Side-chain substitutions in a nanobody directed at a DUF1488 domain-containing protein

The target was a DUF1488 domain-containing protein, represented by a sequence that may be a single domain of it: MPLTSGRFIGHEQDRGIIQFSMHDGAKEIPCAISTSAMDDLERGPQTRPEHREAQFTRLRDRIETRAASKYSACEFEGTPPGIVLRSIDFRG

Its site lay largely on strands bearing I9, E12, Q19, E28, P30 and V84, together with the helical residues D14 and R15 and a loop running through T79 and P80.

The binder was a nanobody with the starting sequence: QLQLVESGGGLVQAGGSMRLSCAASRNIRTFVMGWHRQAPGKQRELVAKIILGNTEYADSVKGRFTISRDNTKNTVYLQMNSLKVEDTAVYYCAATLWFSGEVYWGQGTQVTVSS

Here is the predicted structure of the unmutated complex.
């Protein structure tokens, strides 16, 4: 099933990641994107921690599109299986 | 860093109930939170875990134990009903990022179920 939008969950600052979710029907899929990937997508300076949710919101369509493509390709990580996005996922 | 402190353990009669709490030193909404237990001479085993809205339980506790979390209080709970002597163990709270191998552990709380 195609993934649909979920919600922003939070910023794990020590690990440099943003956690969010998407849905596969009724199933909530854990997702993450590195903060460096988001900064790279905006080609700007390192975003302040308190602005990470707004940054995610600005980039949401690109982030969720890429997460859905990895999901369809079964490129899972973690326990439970989920989708992790890094800068390399947006190159090419 | 994330610090976890368990409370609520103690002595309870078989068939009784007990609620464990795990207080975290900061926001836990981004973590897989879980309870593990270790009986004397046995390996530590997963009891329950919660990520997002999803819960998972060991078969031996399904229907008897319920994990929940209150993100506003940075606290995770384990409600244990219909306790059995074989539930006797040290119970540990655990937190991890779901795609990482690093686990933060509490120091544990003893649960002893007497017949």
């Amino acid at each position: 099933m195609p993934l649909t939008s979920g919600r922003f969950i939070g910023h794990e600052q020590d690990r440099g990641i943003i956690q969010f979710s998407m849905h596969d029907g009724a199933k909530e899929i854990p997702c993450a994107i590195s903060t460096s990937a988001m900064d790279d997508l905006e080609r700007g300076p390192q975003t302040r921690p308190e602005h990470r949710e707004a940054q995610f919101t600005r980039l949401r369509d690109r982030i969720e599109t890429r997460a859905a493509s990895k999901y369809s390709a079964c490129e899972f990580e973690g326990t439970p299986p989920g989708i992790v996005l890094r800068s390399i996922d947006f190159r090419g | 860093q994330l610090q976890l402190v368990e409370s609520g353990g103690g002595l309870v009669q078989a068939g009784g109930s007990m609620r464990l709490s795990c207080a975290a030193s900061r926001n836990i909404r981004t973590f897989v939170m879980g309870w593990h237990r270790q009986a004397p001479g046995k390996q530590r085993e997963l009891v329950a875990k919660i990520i997002l809205g999803n819960t998972e339980y060991a078969d031996s506790v399904k229907g008897r134990f319920t994990i929940s979390r209150d993100n506003t209080k940075n606290t995770v709970y384990l409600q244990m009903n219909s306790l059995k002597v074989e539930d006797t163990a040290v119970y540990y709270c655990a937190a991890t990022l779901w795609f990482s191998g690093e686990v933060y552990w509490g120091q544990g709380t003893q649960v002893t179920v007497s017949s």

Residues were numbered sequentially along each chain, without an antibody numbering scheme. All structures and effects on binding were computed rather than measured. Each design carried one substitution in the current lead, the best sequence up to that point, and was compared with it.

The first design, L97R in CDR3, was favored by the calculation and became the current lead. Leucine had rested against target R15 and I17, whereas arginine formed salt bridges with target E12 and D14, and the pose shifted. Pairing with two carboxylates apparently outweighed the cost of lying beside the positive charge of R15.

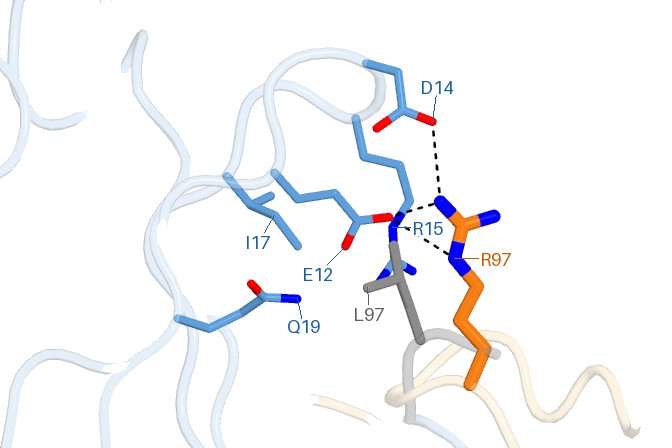
L97R near target E12, D14 and R15, with the old side chain in gray, the new one in orange and target residues in blue. Dashes in these pictures mark polar contacts in a single prediction; the text follows the consensus of the predictions, so the two can differ.

R97Y had a negative predicted effect. Tyrosine hydrogen-bonded to target E12 and Q19 and stayed against R15, but these neutral contacts seemed a poor exchange for two salt bridges.

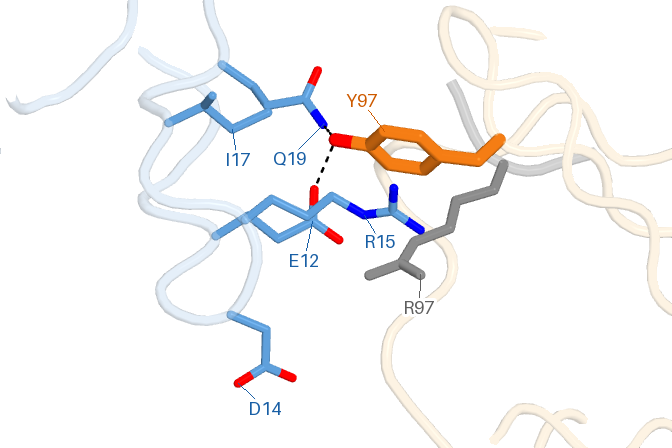
R97Y among target E12, D14, R15 and Q19.

In CDR2, G53S had a positive predicted effect and was carried forward. Serine kept the backbone hydrogen bond that glycine had made to target E28 and added another through its hydroxyl. With no other contact changed, this extra bond was the likely source of the gain.

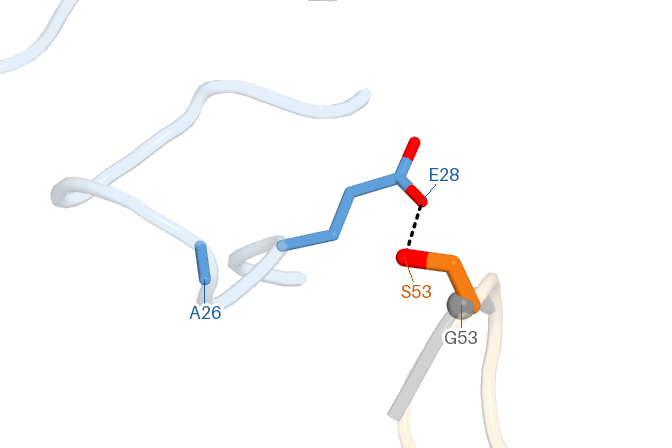
G53S beside target A26 and E28.

The calculation disfavored I51T, also in CDR2. Isoleucine had lain against target P30 and P80, while the smaller, more polar threonine found no stable contact. Proline rings offer a nonpolar surface, which probably suited the longer aliphatic side chain.

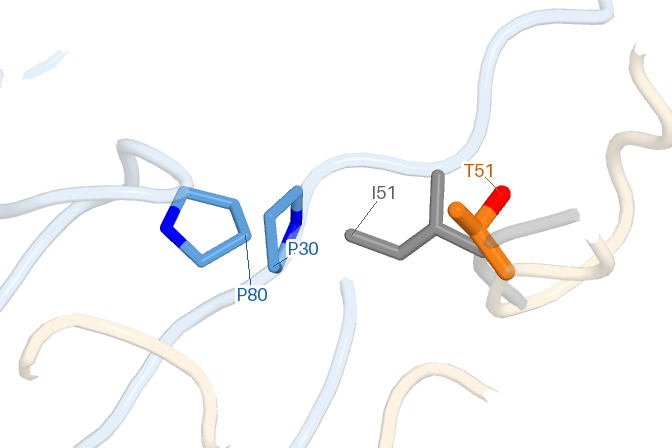
I51T with target P30 and P80.

I51S was likewise disfavored. Serine only grazed target P80, and although binder W98 came to rest against that proline, this evidently did not replace what isoleucine had supplied.

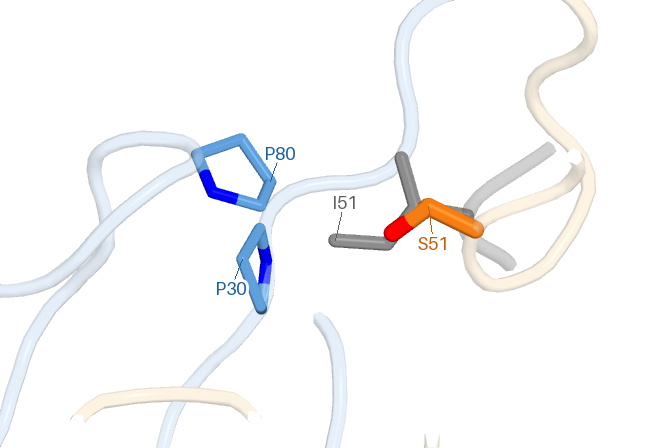
I51S with target P30 and P80.

For S53Y, the predicted effect was strongly negative. Tyrosine reached target R7 but gave up both hydrogen bonds to E28, and binder I51 lost contact with target P30. The ring may have been too bulky to sit where serine had engaged the glutamate.

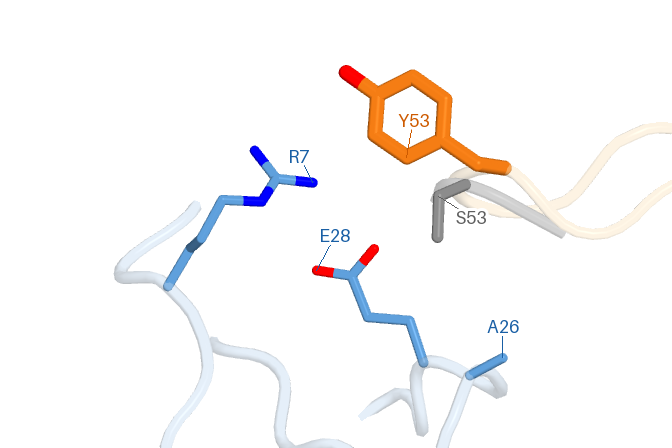
S53Y near target R7, A26 and E28.

R97L, a return to the starting residue, was disfavored by the calculation. The pose shifted, and leucine touched target R15 without bridging to E12 or D14. Binder R26 paired with target E12 instead, apparently too little to compensate.

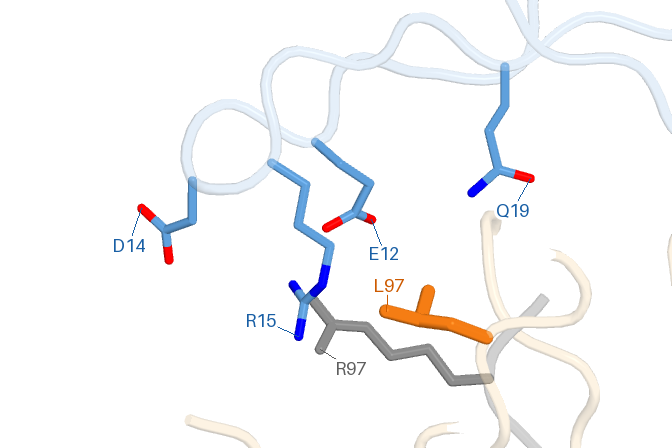
R97L beside target E12, D14 and R15.

In CDR1, R29I gave a negative predicted effect. Isoleucine made fuller contact with target I9 than arginine had, so the local change did not explain the result. Contacts elsewhere were rearranged, including the loss of one between binder V32 and target P80.

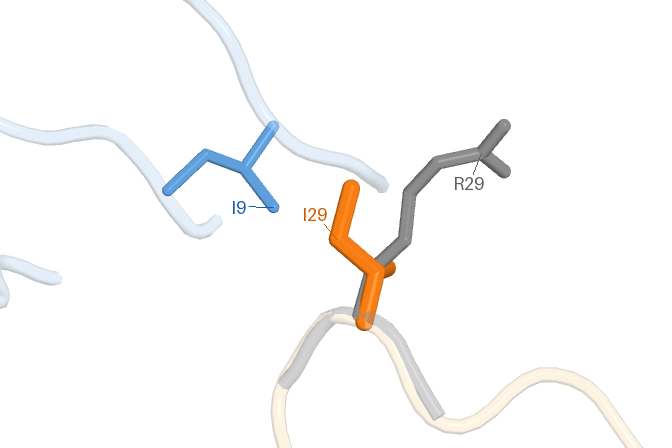
R29I next to target I9.

The calculation disfavored F99M in CDR3. Phenylalanine had nestled among target P30, C31, A32, G78, G82 and V84, with its backbone hydrogen-bonded to that of T79. Methionine touched only target I17 and V84 and lost the bond, suggesting that a flexible chain could not cover this surface as the ring did.

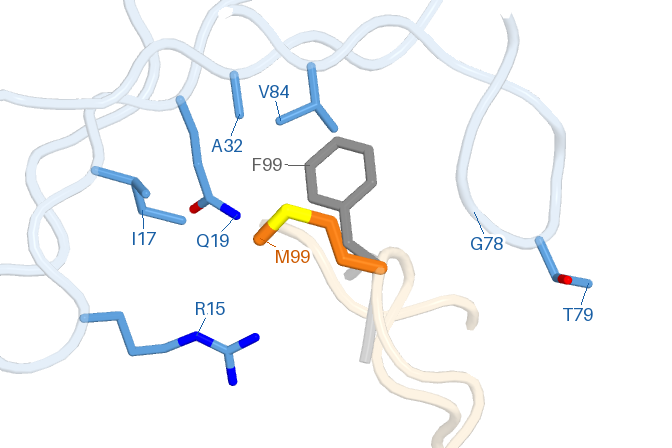
F99M among target I17, A32, G78, T79 and V84.

Reversing a charge with R97E had a negative predicted effect. Glutamate formed a salt bridge with target R15 but surrendered those with E12 and D14. This patch of mixed charge seemed better approached through its acids.

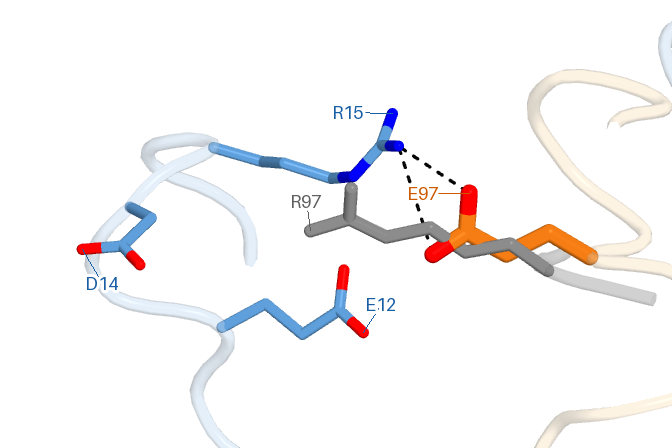
R97E with target E12, D14 and R15.

W98M in CDR3 was favored by the calculation and joined the current lead. Like tryptophan, methionine lay against target Q19 and P30 and made a backbone hydrogen bond to R15, so its own contacts offered no explanation. The slimmer side chain may have let CDR1 settle, since binder R29 gained a hydrogen bond to the backbone of target I9 and binder T30 met target E12. Some contacts were also lost, including that of binder I51 with target P30.

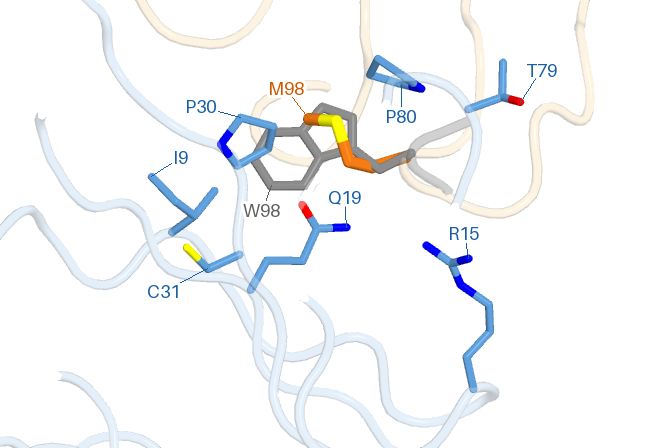
W98M near target I9, R15, Q19 and P30.

The predicted effect of N54I in CDR2 was negative. Asparagine had rested on target E28 and hydrogen-bonded to its backbone. Isoleucine, whose side chain cannot make such a bond, only brushed target A26 and E28.

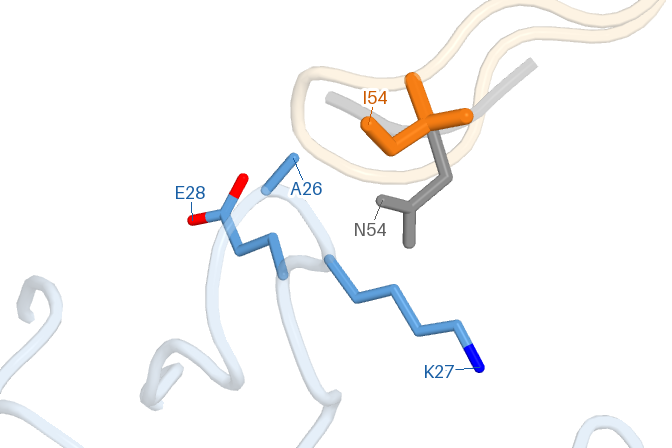
N54I beside target A26, K27 and E28.

R97E, now in a design containing M98, was again disfavored. The two salt bridges of arginine gave way to one with target R15, and the new carboxylate lay close to target E12, where repulsion probably added to the cost.

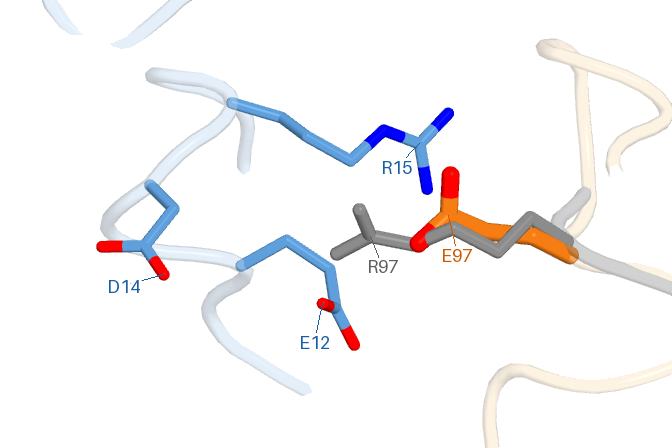
R97E in the M98 background, with target E12, D14 and R15.

F99T produced a negative predicted effect. Threonine preserved the backbone bond to target T79 and hydrogen-bonded to Q19, but the broad nonpolar contact of the ring disappeared. One polar bond was apparently worth less than that buried surface.

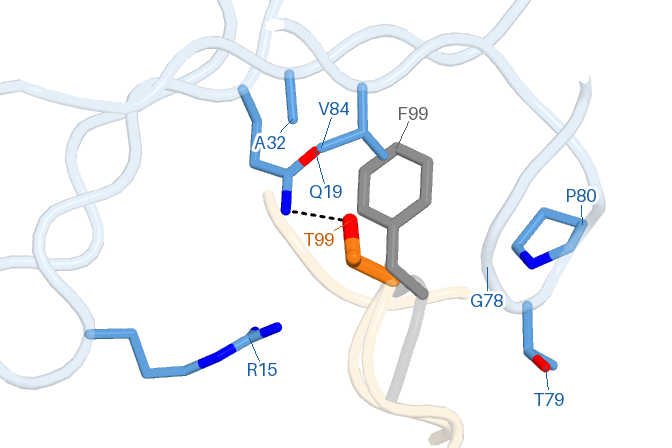
F99T among target Q19, A32, T79 and V84.

The calculation also disfavored M98V. Valine retained the backbone hydrogen bond to target R15 but no longer touched Q19 or P30, and binder R29 lost its bond to target I9. A short, branched side chain presumably lacked the reach of methionine.

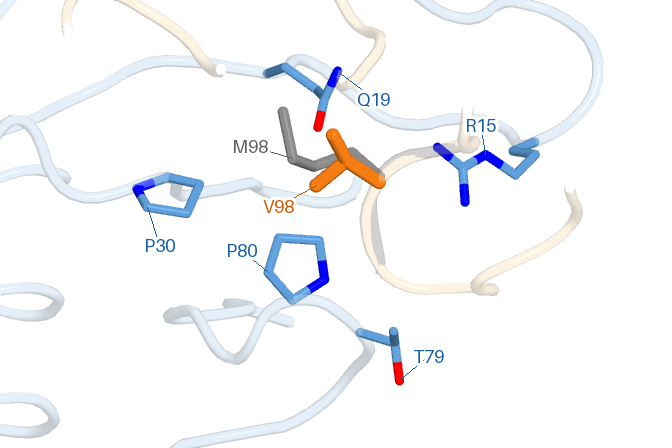
M98V near target R15, Q19 and P30.

With V32N in CDR1, the predicted effect was negative. Valine had sat against target P80, whereas asparagine made only glancing contact with T79 and P80. As at binder position 51, a polar group seemed a poor partner for the proline ring.

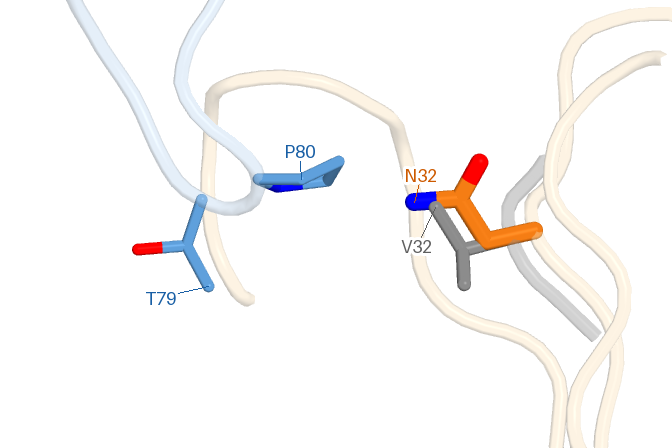
V32N beside target T79 and P80.

R97Y remained disfavored when made alongside M98. This time tyrosine only leaned on target R15, with no polar bond to replace the salt bridges to E12 and D14.

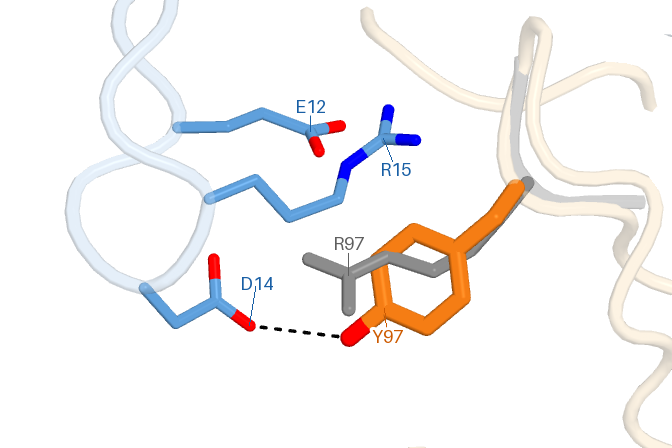
R97Y in the M98 background, with target E12, D14 and R15.

F99R was strongly disfavored by the calculation. Of the contacts made by phenylalanine, arginine kept only target V84 and the backbone bond to T79. Bringing a charge onto a largely nonpolar surface, with no salt bridge to offset it, may explain why the penalty was so large.

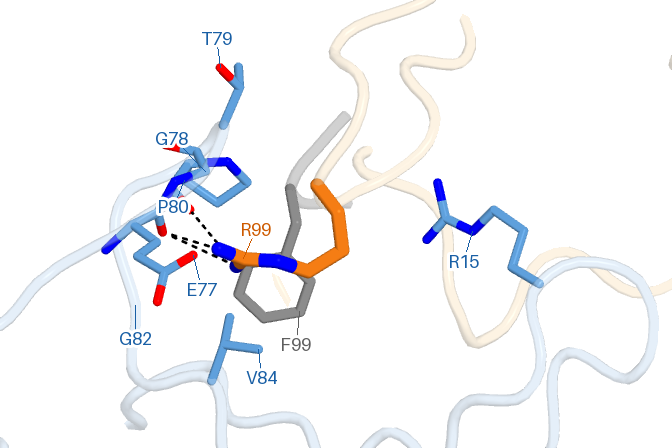
F99R among target R15, T79, G82 and V84.

Repeated alongside M98, F99M again had a negative predicted effect. Methionine touched target I17, A32 and V84 and here kept the backbone bond to T79, but lost Q19, P30, C31 and G82. The penalty thus appeared with or without that bond, pointing to the missing ring as its cause.

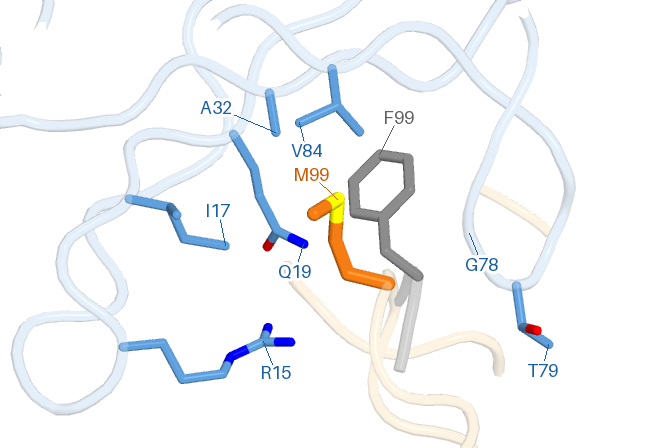
F99M in the M98 background, with target I17, A32, T79 and V84.

The best design overall was L97R+G53S+W98M, which the calculation strongly favored over the start and whose interface was predicted with confidence. Its sequence was: QLQLVESGGGLVQAGGSMRLSCAASRNIRTFVMGWHRQAPGKQRELVAKIILSNTEYADSVKGRFTISRDNTKNTVYLQMNSLKVEDTAVYYCAATRMFSGEVYWGQGTQVTVSS

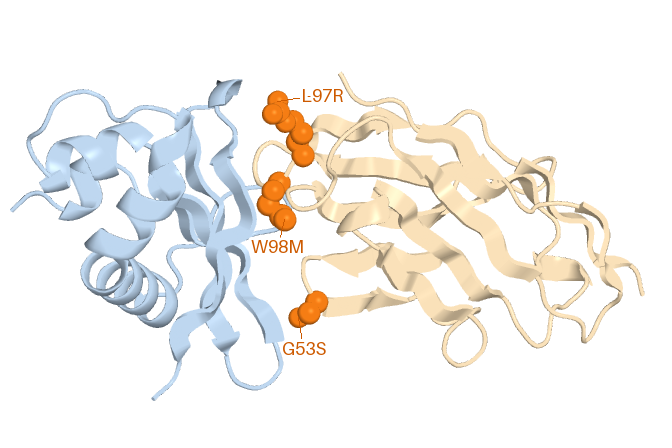
The whole final complex, with the target in pale blue, the binder in pale orange and the side chains of L97R+G53S+W98M as orange spheres.

Taken together, the predictions favored a binder whose CDR3 matched both the charged and the nonpolar parts of this site. That meant arginine at position 97 to pair with target E12 and D14, a long, flexible methionine at 98 against target Q19 and P30, and phenylalanine at 99 to cover the surface around target A32 and V84. In CDR2 they favored the small polar residues S53 and N54, hydrogen-bonded to target E28. Aliphatic side chains were preferred at binder positions 32 and 51, near the target prolines, although I51 had no steady contact in the final model, and arginine was preferred to isoleucine at 29. Binder T30 and L52 also contributed contacts but were never varied.

The predictions argued most strongly against a bulky ring at binder position 53 and a positive charge at 99. They also disfavored neutral or acidic residues at 97, a short branched residue at 98, loss of the ring at 99, polar residues at 32 and 51, and removal of the hydrogen-bonding side chain at 54.